# Designing a minibinder against holo-[acyl-carrier-protein] synthase

How can a small helical protein grip a surface that mixes greasy side chains with charged ones? Burying nonpolar surface is favorable, but a charge stripped of water needs a partner. This site on holo-[acyl-carrier-protein] synthase from Bacillota, mostly helical with some neighboring strand, poses that problem to an 89-residue binder. All complexes here are modeled, and the binding outcomes are predictions drawn from them, not measurements.

Target sequence: MELRNGMDLVEVDRIARAMETGPFLRRFFSPEEQAYFLLRKQAPQTVAANFAAKEAFAKAMGTGVRGFALREVAVLRDPLGRPYLALSGRAAALGEGWRFAVSLTHTQTTAGAVITAWKE

Starting binder: SKEFNRFLKQFLAALAELRRKDPAAHSDAANFLWDFLEMPEKKSTKGMKKVVKKHYKKVKKHAVKHPKTVKLILKLAVQMIEAYAKANQ

Here is the predicted structure of the unmutated complex.
């Protein structure tokens, strides 16, 4: 079994300011993520946690954010509210053969994500 | 609005179910969200109906394999548009 980890922390106010620019959500988030944020009243903590998870994914895979777009790493919720990754495009190719676990957290000022990746 | 949020929540749940069953069907249904989200902030009723019409036949074709889920997705897409238009009149 091969195991990898990635973690990232994101300042919530940085994300809040970035959201004021028109293309930010569209550039970095999938349509399902953007729709979910609408349900969460565009709470910047929620957006920041999803962003941190994308960065954590890049770290876990060991490539950084090179070769794929962050919107290709969609961070969705199952019916119980648990976060999971839905990969597309080049991110899906990078993640082929890997399984992922996602954990998200935030305070008022910081959002964080941990990605664990493994393959048997 | 509360009505729009309720329908959007159900729409996302149906999309997640479809993603597990049929990624191609999921992709076609998710493209509706892309177009809806790309519309200007002051979405017109005429423009929103055009978005629904654009995607309807392509998504409906998947009802052969997933009749309940696809029917629900199409119904929710219309309900979301109507709730949005009503809340912004």
């Amino acid at each position: 079994m091969e195991l990898r980890n990635g973690m990232d922390l994101v300042e919530v106010d940085r994300i809040a300011r970035a959201m004021e620019t028109g293309p930010f959500l569209r550039r970095f988030f999938s349509p399902e993520e953007q729709a979910y944020f609408l349900l969460r009243k565009q709470a910047p903590q929620t957006v920041a946690a999803n962003f941190a998870a994308k960065e954590a994914f890049a770290k876990a895979m060991g490539t950084g954010v090179r070769g794929f777009a962050l919107r290709e790493v969609a961070v969705l919720r199952d019916p119980l509210g648990r976060p999971y990754l839905a990969l597309s495009g080049r991110a899906a190719a990078l993640g082929e053969g890997w399984r992922f676990a996602v954990s998200l957290t935030h305070t008022q000022t910081t959002a964080g994500a941990v990605i664990t990746a493994w393959k048997e | 609005s509360k009505e729009f949020n309720r329908f959007l929540k159900q729409f996302l749940a149906a999309l997640a179910e479809l993603r597990r069953k049929d990624p191609a069907a999921h992709s076609d249904a998710a493209n509706f969200l892309w177009d809806f989200l790309e519309m200007p902030e002051k979405k017109s009723t005429k423009g929103m109906k055009k978005v629904v019409k654009k995607h309807y036949k392509k998504v409906k074709k998947h009802a052969v394999k997933h009749p309940k889920t696809v029917k629900l997705i199409l119904k929710l897409a219309v309900q979301m548009i109507e709730a949005y238009a009503k809340a912004n009149q």

The binder meets the target with helices 1 and 2. Each variant is made from the running best and compared with it, beginning with the starting design.

## N5Y

Is the target predicted to be bound less tightly after N5Y? Yes, less tightly. The binder's N5, in helix 1, packs on target L39, whereas tyrosine rests against target L38 instead. The bulky ring may fit this spot less well, despite offering more nonpolar surface.

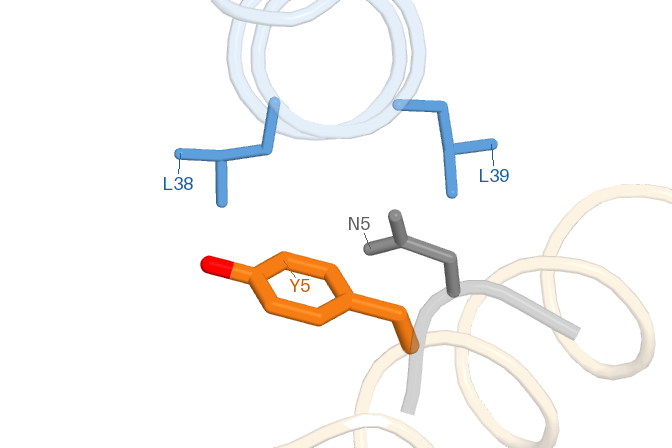
N5Y near target L38 and L39, with the old side chain gray, the new one orange and target residues blue. Here and below, any dashes link polar atoms that lie close in one sampled model; the text goes by what most predictions agree on, which may be fewer bonds.

## L12V, L15I and W34Y

Do L12V, L15I and W34Y make a weaker predicted binder? Yes, a weaker one. In helix 1, the binder's L12 packs on target E32 and A35 while L15 grazes that glutamate; in helix 2, W34 lies against target P31 and R71. The variant has no reliable modeled placement, so neither its contacts nor a culprit can be identified.

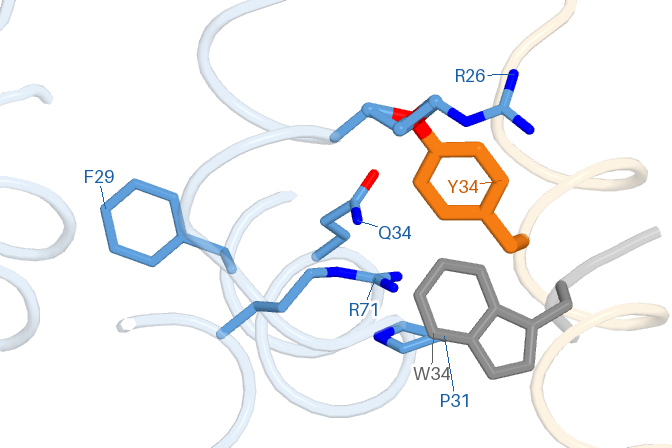
W34Y with target R26, P31, Q34 and R71.

## W34E

With W34E, does the modeled binder become less sticky toward the target? No, it becomes far stickier. Tryptophan only packs on target P31 and R71. Glutamate keeps the proline contact, forms salt bridges with target R26 and R71, and hydrogen-bonds to target Q34. A carboxylate apparently suits this positive, polar pocket much better than an aromatic ring.

Nearby contacts shift too: the binder's D35 pairs with target R26, its A30 settles on target P31, and its L37 moves from that proline to target A35. W34E is carried forward into the running best.

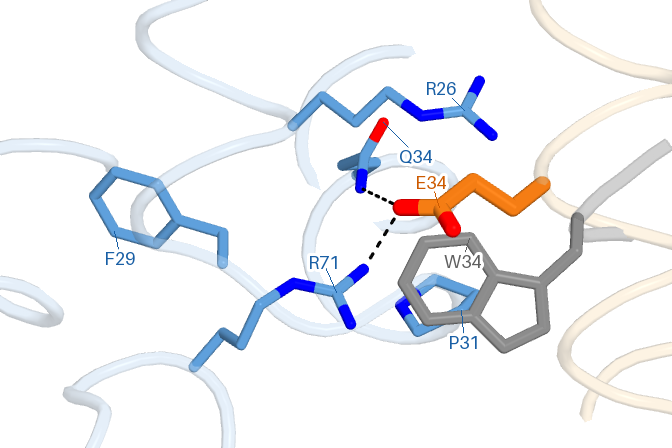
W34E with target R26, P31, Q34 and R71.

## L8M, L12M and R19F

Does predicted binding survive L8M, L12M and R19F intact? No, it weakens greatly. Along helix 1, the binder's leucines cover target E32, A35 and L39, while R19 forms a salt bridge with target E32 and packs on A86. Phenylalanine cannot pair with an acid, and methionine is more flexible than leucine. Either could matter, but the new complex is too uncertain to tell.

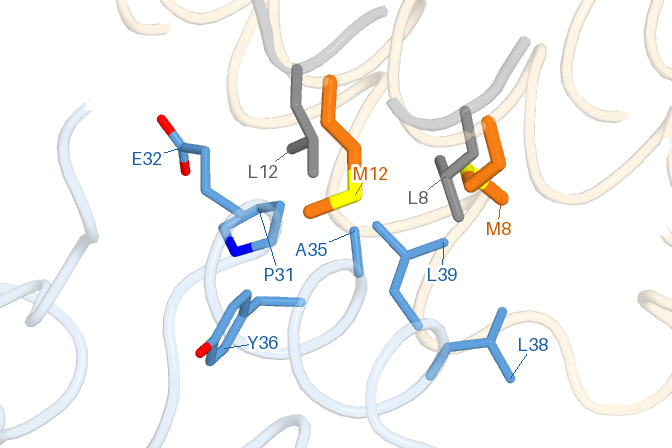
L12M and L8M laid onto the earlier design's pose, near target E32, A35 and L39.

## E38Y

Is E38Y expected to make the binder stick better? No, binding stays roughly where it is. The binder's E38, in helix 2, forms a salt bridge with target R26, and tyrosine packs against that arginine instead. Either the packing compensates or the bridge contributes little. The running best keeps E38.

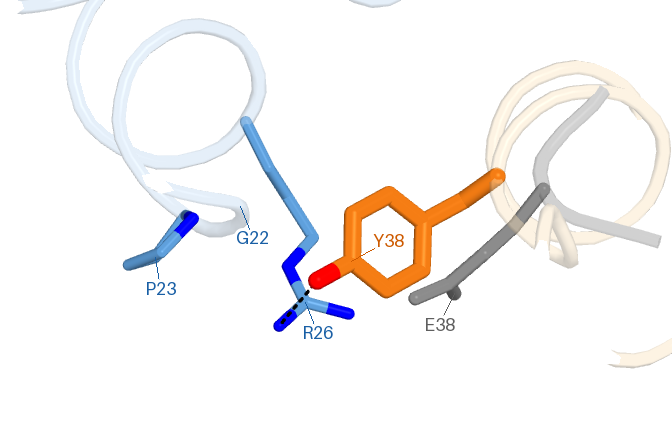
E38Y with target G22, P23 and R26.

## E34M

Does the E34M variant bind more tightly or more loosely than the running best in the model? Far more loosely. Methionine still packs on target R26 and P31, but loses the salt bridges to R26 and R71 and the hydrogen bond to target Q34. Since packing persists, the carboxylate looks like the valuable part of the binder's E34.

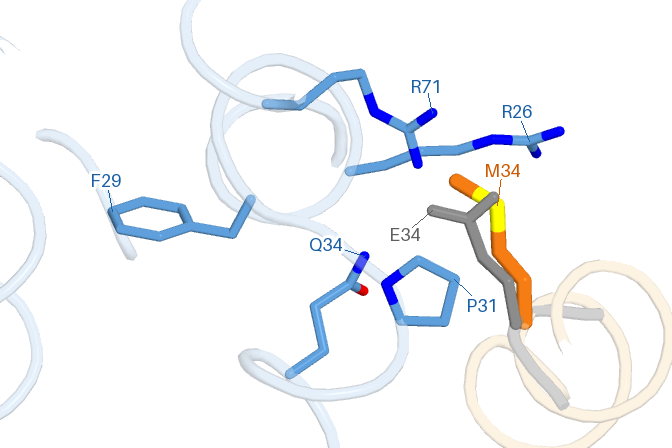
E34M with target R26, P31, Q34 and R71.

## L12F, H26W and E38Y

Is the target predicted to be held less tightly after L12F, H26W and E38Y? Yes, much less tightly. Large rings replace the binder's L12, which packs on target E32 and A35, its H26, which hydrogen-bonds to that glutamate from helix 2, and its E38. No dependable pose emerges. E38Y alone is about neutral, so suspicion falls on the other mutations, perhaps through crowding around target E32.

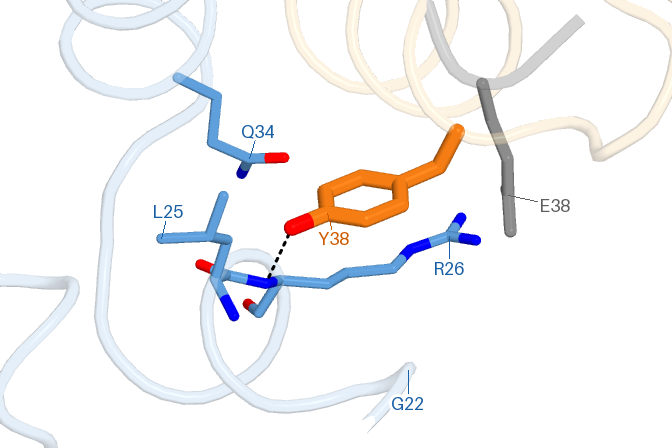
E38Y with target G22, L25, R26 and Q34.

## L37V

Does L37V make a weaker predicted binder? Yes, far weaker. Leucine in helix 2 packs on target A35, while valine touches target Q34, A35 and L38. However, the binder's E34 loses target R26, and its A30 leaves target P31. The shorter, beta-branched side chain, less suited to helices, may reseat helix 2 unfavorably. Touching more residues need not mean a better fit.

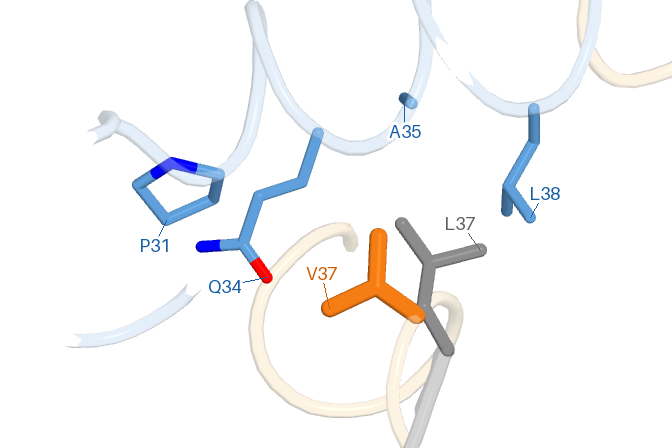
L37V with target P31, Q34, A35 and L38.

## L8K, E34M and E38F

With L8K, E34M and E38F, does the modeled binder become less sticky? Yes, much less sticky. The binder loses acids that pair with target R26 and R71, and gains a charge where L8 packs on target A35 and L39. Its placement is uncertain. E34M is very costly alone, so the effects of the other mutations cannot be read.

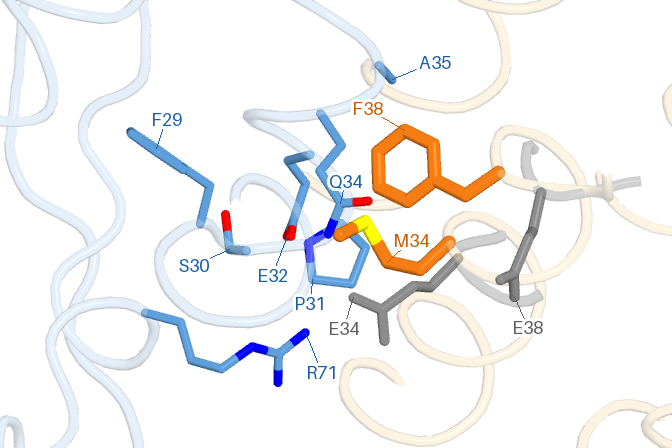
E34M and E38F laid onto the earlier design's pose, near target P31, Q34 and R71.

## L12K, L15Y and L37R

Does predicted binding come through L12K, L15Y and L37R intact? No, it weakens sharply. These binder leucines pack on target E32, A35 or both. Lysine might seem a partner for the glutamate, but the model finds no convincing arrangement. Bringing long, charged side chains against the target's small, nonpolar A35 is one plausible cost.

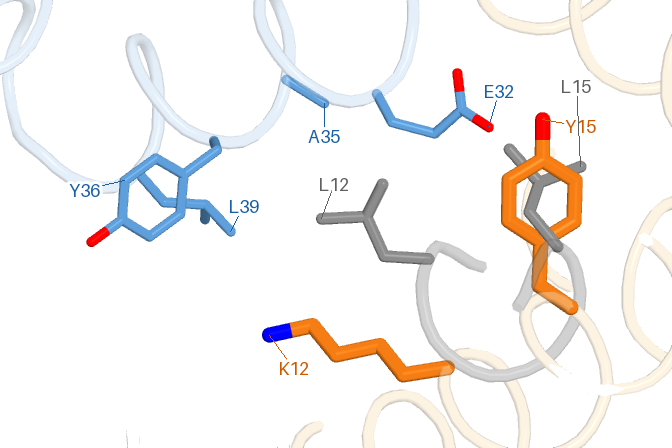
L12K and L15Y laid onto the earlier design's pose, near target E32, A35 and Y36.

## L12T, L15I and E34Y

Are L12T, L15I and E34Y expected to make the binder stick better? No, they make binding far worse. Beta-branched residues replace the helix 1 leucines lying on target E32, and tyrosine removes the charge facing target R26 and R71. New contacts cannot be trusted, though the result agrees with the apparent preference for an acid at binder position 34.

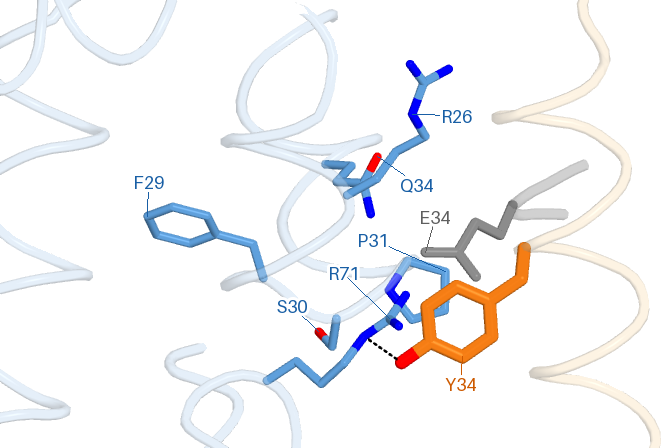
E34Y with target R26, P31, Q34 and R71.

## K9H, L12I and L15G

Does the variant with K9H, L12I and L15G bind more tightly or more loosely in the model? Much more loosely. The binder's K9 packs on target L39, and its L12 and L15 on target E32. Glycine removes a side chain and tends to loosen helices, while isoleucine and histidine reshape the packing face. Without a credible pose, these explanations remain guesses.

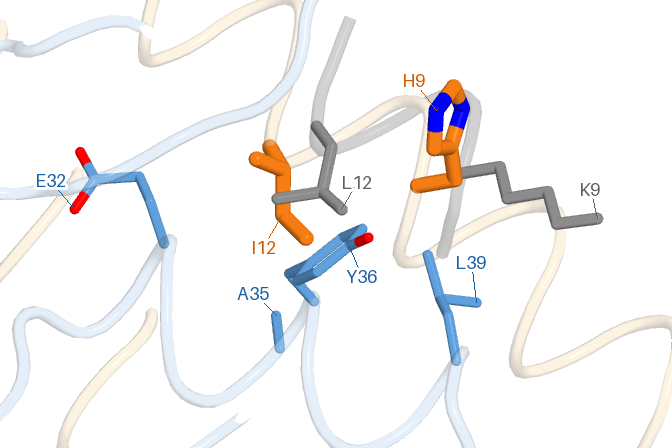
L12I and K9H with target E32, A35, Y36 and L39.

## N5D, L12F and L37Q

Is the target predicted to be bound less tightly after N5D, L12F and L37Q? Yes, far less tightly. The binder's N5 lies on target L39, and its L12 and L37 both meet target A35. Added charge, bulk and polarity could each disturb this nonpolar patch, but the variant cannot be placed reliably.

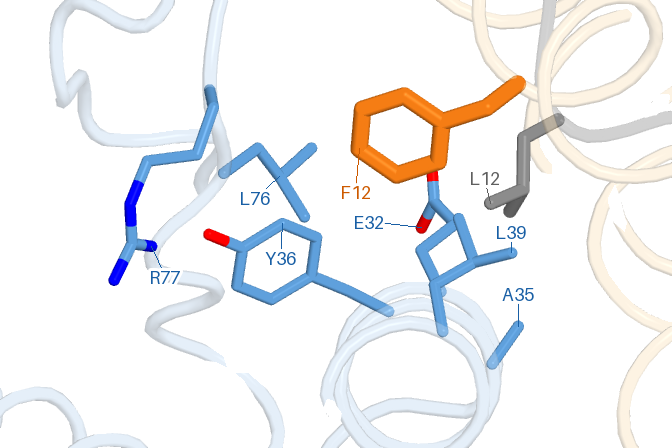
L12F with target E32, A35, Y36 and L39.

## F4V, N5S and R19M

Do F4V, N5S and R19M make a weaker predicted binder? Yes, considerably weaker. Early in helix 1, the binder's F4 brushes target L38 and N5 packs on target L39; both shrink. Methionine cannot reproduce the salt bridge from the binder's R19 to target E32. That loss is a reasonable suspect, but the pose is doubtful and the mutations are not separated.

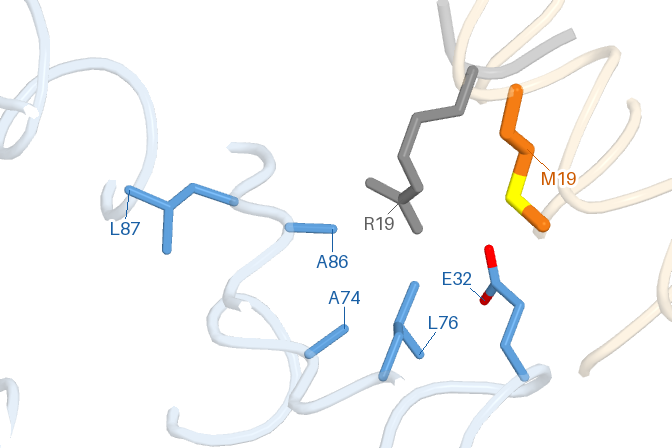
R19M laid onto the earlier design's pose, near target E32, L76 and A86.

## D35E

With D35E, does the modeled binder become less sticky? No, it is about equally sticky. The binder's D35, in helix 2, forms a salt bridge with target R26, whereas the longer glutamate makes no lasting target contact. This bridge seems dispensable, perhaps because other binder acids lie nearby. The running best keeps D35.

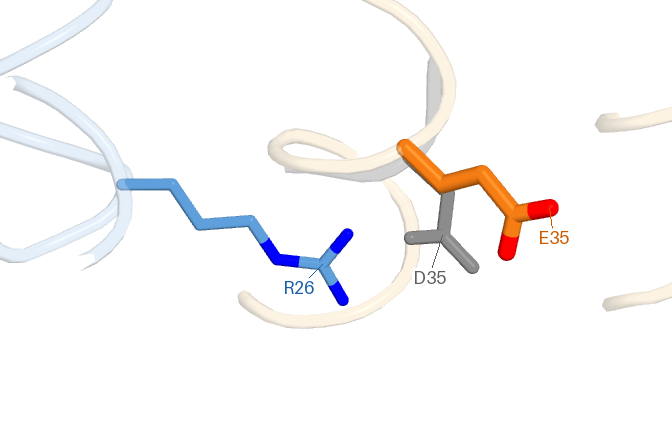
D35E with target R26.

## P40L, K54T and Q79K

Does predicted binding survive P40L, K54T and Q79K intact? Yes, and it improves. None of the original residues steadily touches the target. The new L40, in helix 2, just reaches target L38, while T54 in helix 3 and K79 in helix 4 still make no steady contact. The binder's L33 now packs on target P31 as its A30 eases off, and its L37 gains target Q34.

Replacing proline may steady helix 2, but the contacts do not clearly explain the gain, and no single mutation can be credited. All three join W34E in the running best.

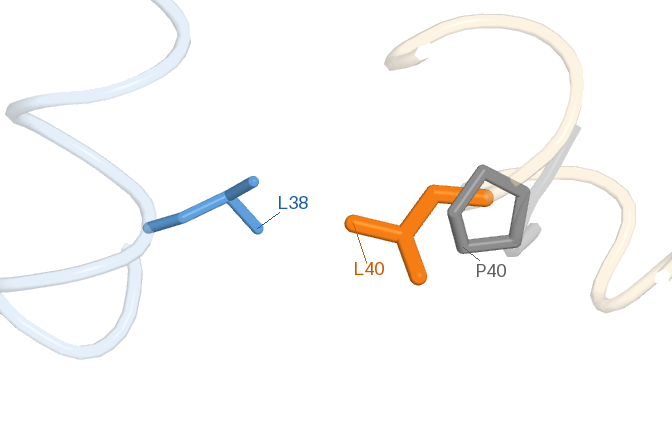
P40L with target L38.

## N5R, L12T and E38D

Are N5R, L12T and E38D expected to make the binder stick better? No, they make binding worse. Arginine keeps the contact with target L39, and aspartate forms a salt bridge with target R26, which the binder's E38 now only skims. Threonine, however, loses target E32 and scarcely reaches A35. Lost leucine packing may outweigh the new bridge, although L12T is not tested alone.

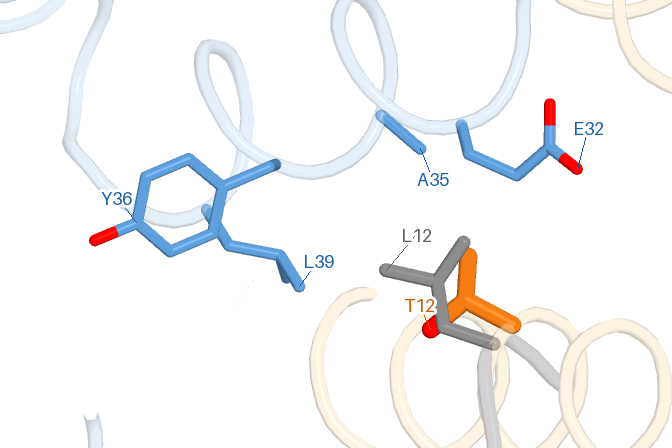
L12T with target E32, A35, Y36 and L39.

## K9A, R19K and H26D

Does the variant with K9A, R19K and H26D bind more tightly or more loosely in the model? Far more loosely. Alanine still packs on target L39, and lysine keeps the salt bridge to target E32 but loses A86. Aspartate replaces histidine's hydrogen bond with a negative charge close to target E32. Repulsion is a likely contributor, and the binder's N5, L8 and L12 also lose some packing.

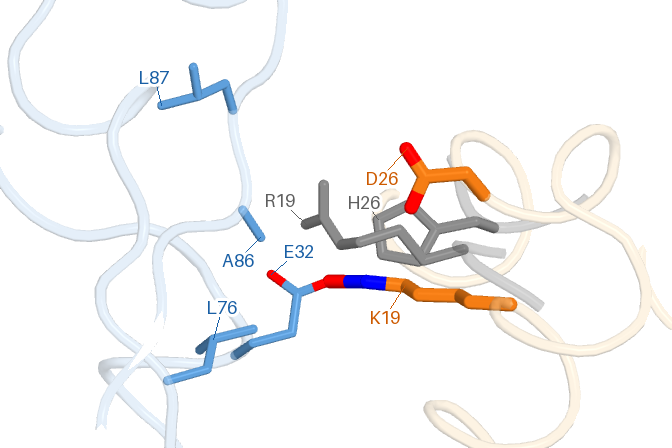
R19K and H26D with target E32, L76 and A86.

## A30G

Is the target predicted to be bound less tightly after A30G? No, about equally tightly. Alanine and glycine at this helix 2 position both make only glancing contact with target P31, so the methyl group seems to add little. The binder's R19 gains a hydrogen bond to target Y84, without a clear net benefit. The running best keeps A30.

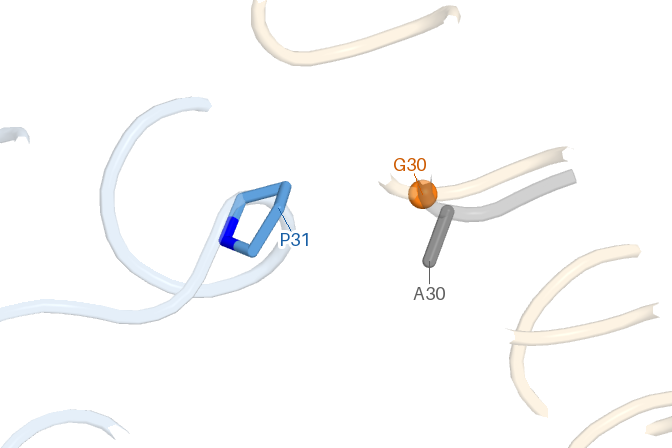
A30G with target P31.

## The resulting design

The best design overall carries W34E, P40L, K54T and Q79K. It is predicted to bind far better than the start, and its interface is modeled with confidence.

Final binder: SKEFNRFLKQFLAALAELRRKDPAAHSDAANFLEDFLEMLEKKSTKGMKKVVKTHYKKVKKHAVKHPKTVKLILKLAVKMIEAYAKANQ

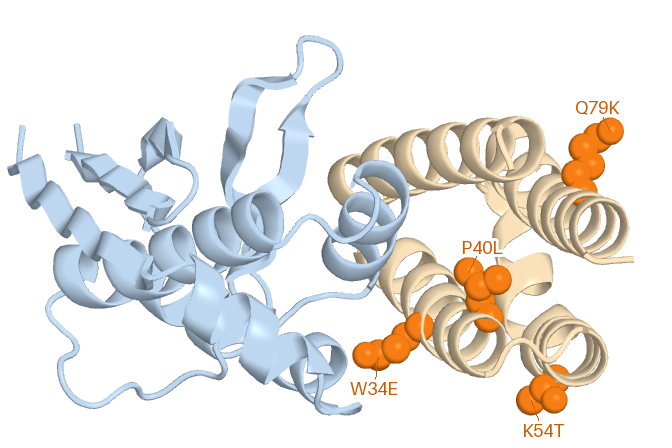
The final complex, with the target pale blue, the binder pale orange and side chains that differ from the start as orange spheres.

## What this target wants from a binder

The predictions most clearly favor glutamate at binder position 34, over tryptophan or methionine. In the final complex it packs on target P31, hydrogen-bonds to Q34 and forms a salt bridge with R71. Contacts with target R26 seem less essential: binder positions 35 and 38 each tolerate losing a bridge to it, and the final design has none.

Along target P31, A35 and L39, the models favor nonpolar packing, supplied by binder L8, L12, L33 and L37, with N5 and K9 also resting on target L39. Valine at binder position 37 and tyrosine at position 5 are each disfavored. Every variant replacing the binder's L12 fares worse, though always with other mutations present.

Around target E32, the predictions favor keeping the binder's positive R19, hydrogen-bonding H26 and packing L15, and avoiding a nearby acid. That evidence also comes from combined mutations, as does the support for keeping L40, T54 and K79 together.